# Designing a nanobody against a Sphingomonas GAF domain protein

The target is a GAF domain-containing protein from an unclassified Sphingomonas.

Target sequence, possibly one domain of the protein: MKQRPTDRSEMYVLSDPRRADRPGMSVALLDDIAHVAVRALGVDVAVIVMNRSVATWNTARVGVATTADETATVPARRSALADLVHPVAADAAGFAFYAATPVRDISGLRIGTLAILSRQPRAISEEDLVTFRKIATIVEQSR

Starting nanobody, numbered sequentially along the chain: DVQLQASGGGSVQAGGSLRLSCVASQNTPRLYYMGWYRQVPGSQRERVALILLGFPRYAGSVEGRFTISRDNAKNSIYLQMNNLKPEDSAVYYCRAFVDSFYWGQGTQVTVSS

This is the structural model for those sequences.
């Protein structure tokens, strides 16, 4: 079952030039989490988009991972992979499976999105959903 | 509440080896994330290695020289550090996720030229 974002506020500016050079510890962790999502869930692409701040500026931090086969077949830049967090972009890019979940802070505020994509249609088992939620929880706690 | 106890730091000549250990205080049969970070004074902590859902990941600067491993029976992870370089000198911290993130106390690694 595909899960789609229902709130256009999930579309955030991905960078602020005044903040572009901030240390990227969370980016490295987000890439690691995305890579594990690809392997643990058997998908082709995982994308994590996170906001840093809502108050004075928005800067998205983006974690991405693909399988080796996907990278070799369709090499893509980080910005192009980040766009796949949007289901319309994922569909236009030829992905047959898309699932996404909001990532929220303790107060319930949406602070990001985790999306997983596959070129082949697939079912998502109850065990896969548990794993997907665990990965999202790790992302929620990584701030 | 989980407490993490890191050990195994010390002084070594360049090219040498050290093995760090980190033990979690509670029996948590599923540790979803454990890893090692390091910090030099005046810098942010940087990721060195982690195991997430059983999959190891490494910083590029240590890949091939460092090996992370896990002993679930002992609630422990280890960082085997081979071919150490002066730039590996730092305070090393373990970190774990159980129901939230926890930090261990640091252990100093000093690599002399």
């Amino acid at each position: 079952m595909k899960q789609r974002p229902t709130d256009r506020s999930e579309m955030y500016v991905l960078s602020d030039p005044r903040r572009a050079d901030r240390p990227g510890m969370s980016v490295a962790l987000l890439d690691d989490i995305a890579h594990v999502a690809v392997r643990a869930l058997g998908v082709d692409v995982a994308v994590i988009v996170m906001n840093r701040s809502v108050a004075t500026w928005n800067t998205a931090r983006v974690g991405v991972a693909t399988t080796a086969d996907e990278t070799a077949t369709v090499p893509a830049r980080r910005s192009a992979l980040a766009d796949l967090v949007h289901p319309v972009a994922a569909d236009a890019a030829g992905f047959a499976f898309y699932a996404a979940t909001p990532v929220r802070d303790i107060s319930g505020l949406r602070i990001g999105t985790l999306a997983i994509l596959s070129r082949q249609p697939r079912a998502i088992s109850e065990e896969d959903l548990v794993t997907f939620r665990k990965i999202a929880t790790i992302v929620e706690q990584s701030r | 509440d989980v407490q993490l106890q890191a050990s195994g730091g010390g002084s070594v000549q360049a090219g040498g080896s050290l093995r760090l250990s980190c033990v979690a205080s509670q029996n948590t049969p599923r540790l979803y994330y454990m890893g090692w970070y390091r910090q030099v004074p005046g810098s942010q902590r940087e990721r060195v290695a982690l195991i997430l859902l059983g999959f190891p990941r490494y910083a590029g600067s240590v890949e091939g020289r460092f090996t992370i491993s896990r002993d679930n029976a002992k609630n422990s992870i280890y960082l085997q550090m081979n071919n150490l370089k002066p730039e590996d000198s730092a305070v090393y911290y373990c970190r774990a996720f159980v129901d939230s993130f926890y930090w261990g106390q640091g252990t100093q690694v000093t690599v002399s030229s």

All structures and outcomes here are computed predictions, and no affinity has been measured.

## CDR2 and the target's Asp32 to Ala40 stretch

What does F55Y do, adding a hydroxyl to a CDR2 ring? The starting nanobody has no reliable placement on the target, so Phe55 has no known partners. The variant is more likely to bind, by the model, and becomes the running best. Tyr55 lies against the target's Val36, Arg39 and Ala40. Tyrosine may suit this partly polar patch, although no hydrogen bond appears to explain the gain.

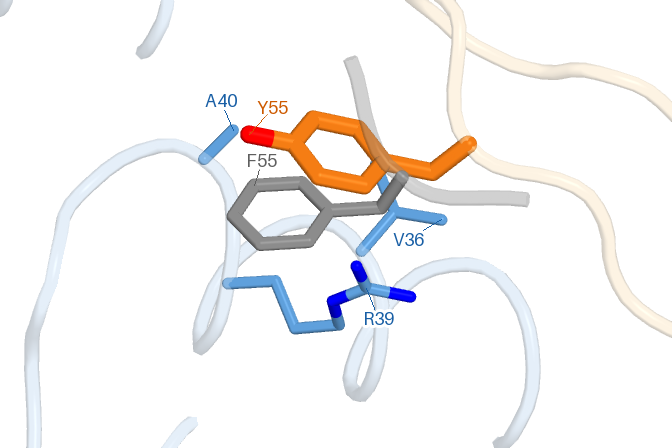
F55Y beside the target's Val36, Arg39 and Ala40, with the old side chain gray, the new one orange and target residues blue. Each close-up shows one of several predicted models, with close polar atoms joined by dashes; a bond that most other predictions lack is treated as absent in the text.

Can lysine stand in for arginine, as in R57K? The binder's Arg57 forms a salt bridge with the target's Asp32 and rests against His35. The predicted effect is strongly negative. The model can no longer place the nanobody with confidence, which suggests that arginine's broad, flat guanidinium group supplies something beyond charge.

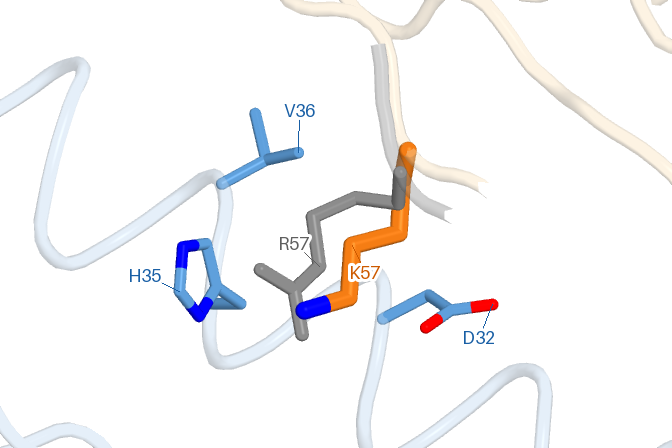
R57K with the target's Asp32, His35 and Val36.

How does Y55D fare, putting an acid where the binder's tyrosine meets the target's Val36, Arg39 and Ala40? It underperforms in silico, and the binding mode becomes uncertain. Aspartate could in principle pair with Arg39, but it probably covers too little of the nonpolar surface alongside.

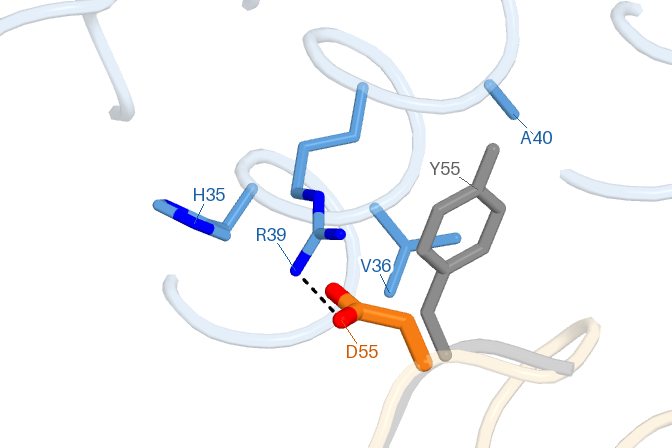
Y55D with the target's His35, Val36, Arg39 and Ala40.

What if Y32F, M34V and Y55F come together? The binder's Tyr32 touches the target's Lys134, Met34 has no lasting target contact, and Tyr55 covers the Val36 patch. The predicted effect is about neutral, so the running best stands. Both phenylalanines keep the tyrosines' contacts, and Val34 stays out of the interface. The hydroxyl at position 55 thus seems dispensable in this combination, despite its benefit in the first step.

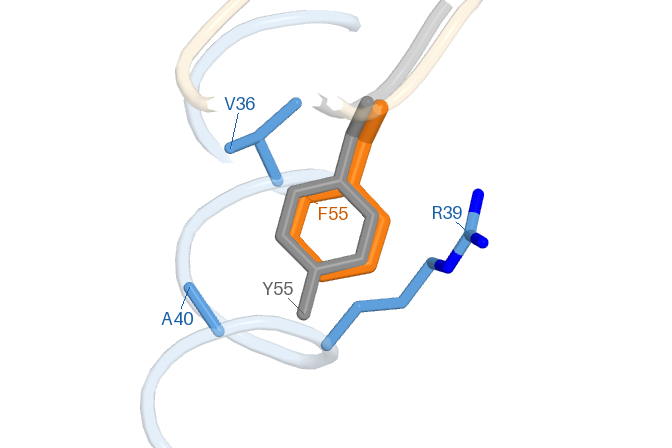
Y55F with the target's Val36, Arg39 and Ala40.

And what of Y32F with Y55H and S100R? The two binder tyrosines have the partners just described, while Ser100 in CDR3 only grazes the target's Gln141. This variant is less likely to bind, by the model, and has no dependable placement. Histidine's smaller, more polar ring may cover Val36 poorly, but this step cannot separate the three substitutions.

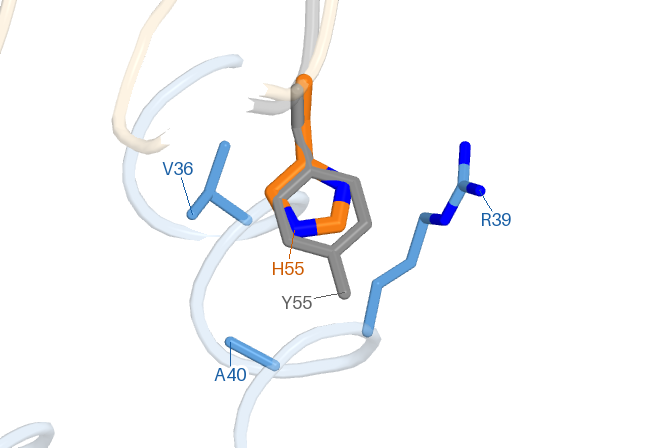
Y55H with the target's Val36, Arg39 and Ala40.

What does a larger side chain do in L50F, where the binder's Leu50 sits against the target's Asp32? The variant underperforms by a wide margin in silico. No convincing complex emerges, perhaps because a rigid ring crowds the place where Asp32 meets the binder's Arg57.

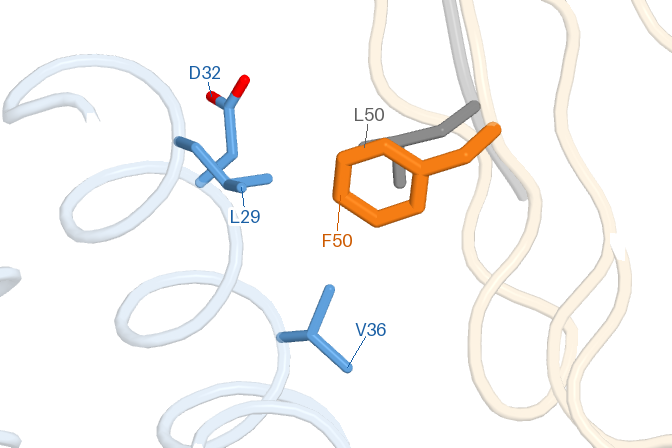
L50F with the target's Leu29, Asp32 and Val36.

How does the loop respond to L50E, Y55N and R57M at once? The binder's Leu50 and Arg57 both meet the target's Asp32, Arg57 also touches His35, and Tyr55 covers Val36, Arg39 and Ala40. The predicted effect is severely negative, and the model settles on no arrangement. Any of the three could contribute: glutamate may repel Asp32, asparagine lacks the ring, and methionine cannot form a salt bridge.

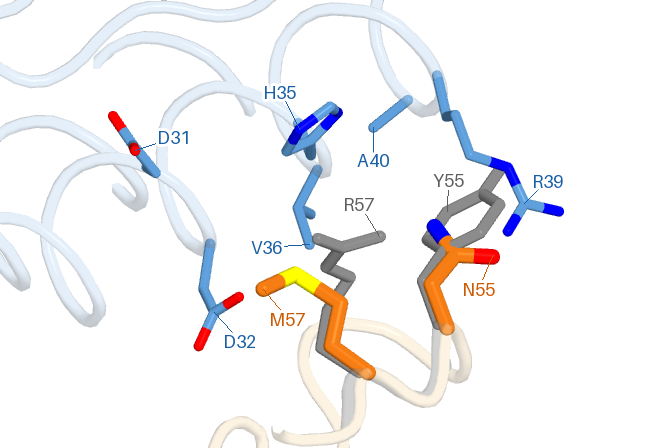
R57M and Y55N, laid onto the earlier design's pose, with the target's Asp31, Asp32, His35, Val36, Arg39 and Ala40.

## CDR2 and its surroundings

What follows from L52M, P56T and S100R? The binder's Leu52 nestles among the target's Ile33, Val36 and Ile138, Pro56 makes no consistent contact, and Ser100 brushes Gln141. The trio outperforms the running best in silico, and all three substitutions are carried forward.

Met52 keeps leucine's partners, Thr56 gains a backbone hydrogen bond to the target's Arg39, and Arg100 still only brushes Gln141. The nanobody also shifts, bringing its Tyr37 and Arg45 against the target's Met25, and its Phe101 against Leu29. A flexible methionine and the removal of proline's backbone constraint may let CDR2 settle better, though no single substitution can be credited.

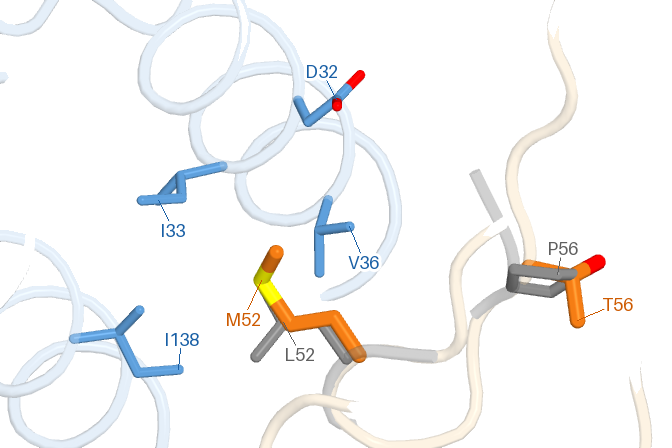
L52M and P56T with the target's Asp32, Ile33, Val36 and Ile138.

Does R57K behave differently in this shifted complex? The binder's Arg57 now hydrogen-bonds to the target's His35 as well as pairing with Asp32. The lysine variant is far less likely to bind, by the model, and again lacks a trustworthy placement. A single amino group probably cannot serve both partners as guanidinium does.

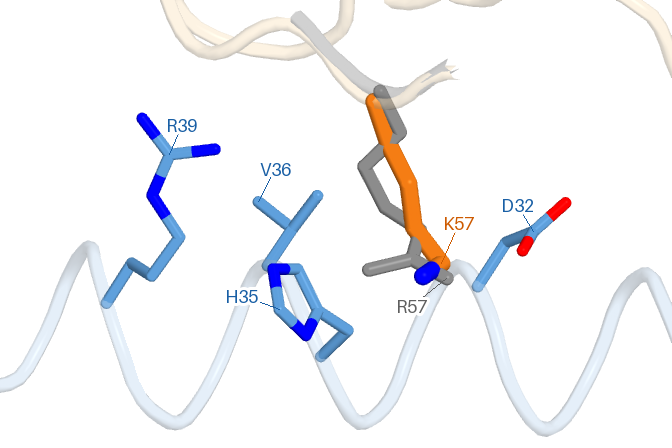
R57K with the target's Asp32, His35, Val36 and Arg39.

Could R57H serve instead, offering a flat, nitrogen-bearing ring where the binder's arginine engages the target's Asp32 and His35? It underperforms heavily in silico, leaving the complex ill defined. Histidine is shorter and mostly uncharged at neutral pH, so it probably cannot sustain the salt bridge.

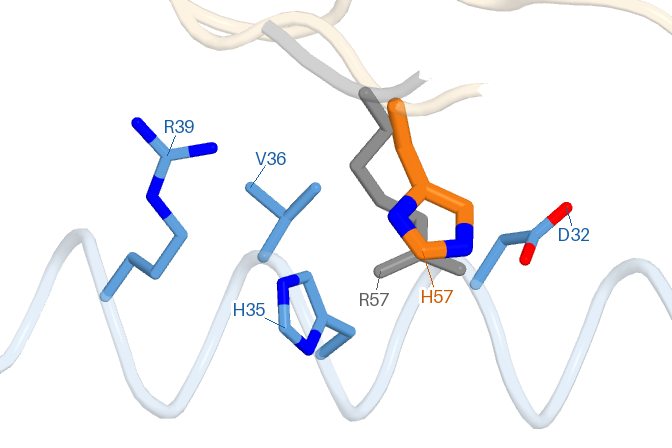
R57H with the target's Asp32, His35, Val36 and Arg39.

## CDR3 and the target's C-terminal helix

What happens when F97Q trades a ring for an amide? The binder's Phe97 leans on the target's Thr137, Ile138 and Gln141. The predicted effect is large and positive, and Gln97 joins the running best.

The new side chain touches Gln141 and hydrogen-bonds to it. Elsewhere, the binder's Leu53 leaves the target's Val36 for Lys134 and Ile138, while its Tyr37 and Arg45 lose contact with Met25. A polar partner probably suits Gln141, and removing the ring may help the nanobody sit closer along this helix.

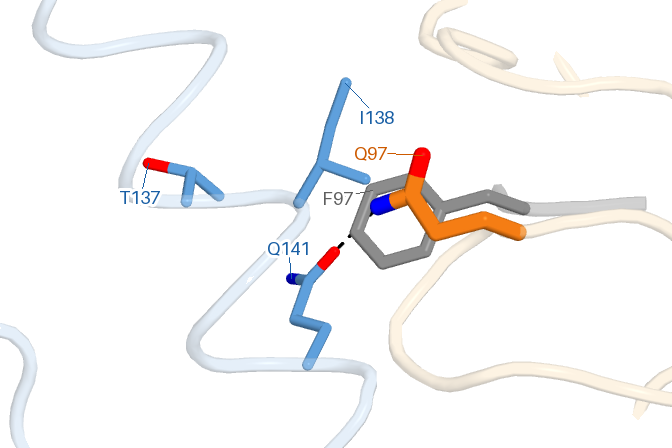
F97Q with the target's Thr137, Ile138 and Gln141.

## Contacts across the three loops

How do Y33F, R57K and V98S work together? The binder's Tyr33 rests on the target's Leu29, Arg57 bonds to Asp32 and His35, and Val98 skims Gln141. By the model, the variant is much less likely to bind. Phe33 keeps the Leu29 contact and Ser98 gains a backbone hydrogen bond to Gln141, but Lys57 touches Asp32 and His35 without either polar bond. Given the earlier steps, lysine is the likeliest cause.

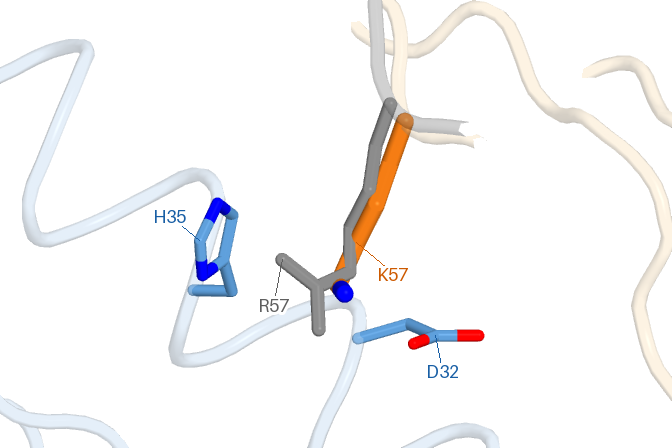
R57K with the target's Asp32 and His35.

What if R57K and V98S are paired with M34I instead? The binder's Met34 has no regular target partner, and Arg57 and Val98 start from the same contacts as before. This combination also falls far short of the running best in silico.

Ile34 stays clear of the target, and Ser98 again makes a backbone bond to Gln141. Lys57 keeps the Asp32 salt bridge but loses the His35 hydrogen bond. The nanobody moves, so that its Tyr37, Arg45 and Trp103 reach the target's Met25 and its Tyr32 leaves Lys134. A salt bridge alone seems insufficient, though the other substitutions may share responsibility.

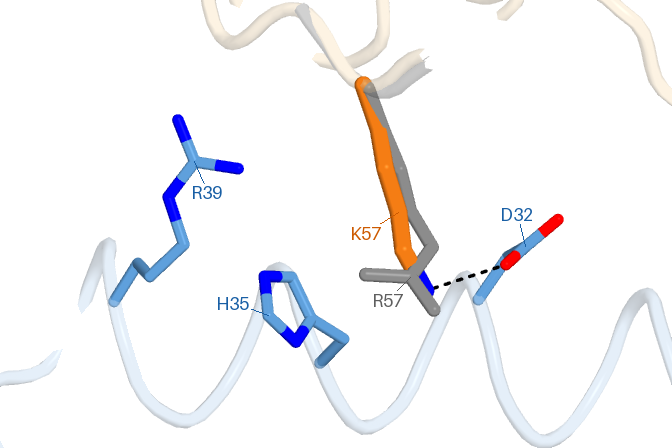
R57K, with the old binder laid onto the new pose, beside the target's Asp32, His35 and Arg39.

What does Y33F do by itself, where the binder's tyrosine rests on the target's Leu29? Its predicted effect is negligible, and Tyr33 stays. Phenylalanine makes the same contact, so the ring appears to be what matters. This also makes Y33F an unlikely cause of the loss when it accompanied R57K and V98S.

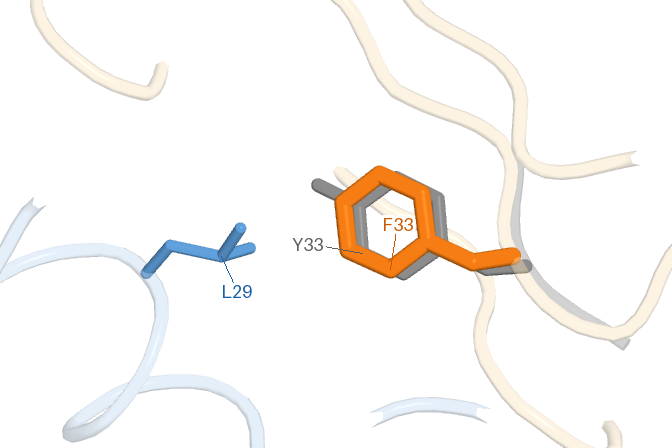
Y33F with the target's Leu29.

How does a smaller, more polar residue fare in L53T? The binder's Leu53 fits against the target's Lys134, Ile135 and Ile138. The variant underperforms sharply in silico, and its position on the target becomes unclear. Threonine probably lacks the reach and nonpolar surface to cover the two isoleucines and lysine's hydrocarbon stem.

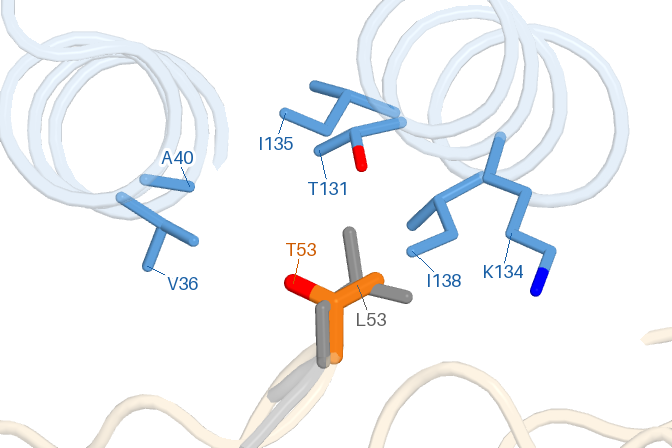
L53T with the target's Val36, Ala40, Thr131, Lys134, Ile135 and Ile138.

## The whole interface

The best design overall carries L52M, F55Y, P56T, F97Q and S100R. It is far more likely to bind than the starting nanobody, by the model, and its interface is predicted with confidence.

Its sequence: DVQLQASGGGSVQAGGSLRLSCVASQNTPRLYYMGWYRQVPGSQRERVALIMLGYTRYAGSVEGRFTISRDNAKNSIYLQMNNLKPEDSAVYYCRAQVDRFYWGQGTQVTVSS

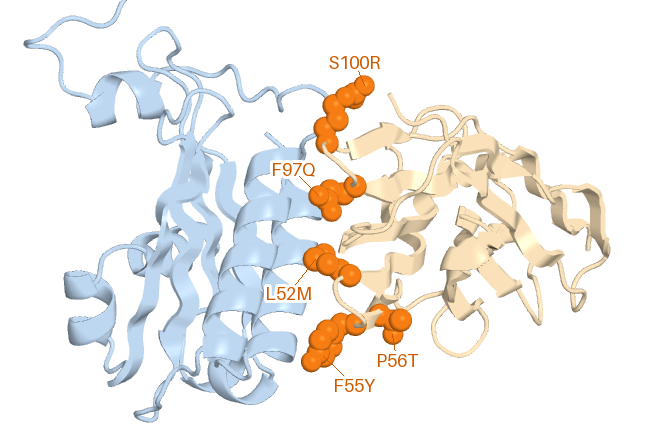
The whole final complex, with the target pale blue, the binder pale orange and side chains that differ from the start as orange spheres.

The predictions favor a binder that spans two helical stretches of the target, Leu29 to Ala40 and Thr131 to Ser142. Nonpolar side chains cover the middle: the binder's Met52 meets the target's Ile33, Val36 and Ile138, and its Leu53 meets Lys134, Ile135 and Ile138. Position 55 favors a large aromatic ring over the target's Val36, Arg39 and Ala40, with tyrosine the best supported. Binder rings at 32, 33 and 101 extend the coverage toward the target's Lys134, Leu29 and Ser142.

Polar contacts flank this core. The clearest preference is arginine at binder position 57, engaging the target's Asp32 and His35, with the binder's Leu50 and framework Arg47 also meeting Asp32. At the other edge, glutamine at binder position 97 suits the target's Gln141. Backbone hydrogen bonds link the binder's Thr56 to the target's Arg39 and its Asp99 to Gln141, while contact with Met25 appears optional.

In the binder, the predictions argue against replacing Arg57 even with lysine, enlarging Leu50 to phenylalanine, shrinking Leu53 to threonine, putting a small polar residue at 55, or restoring the ring at 97.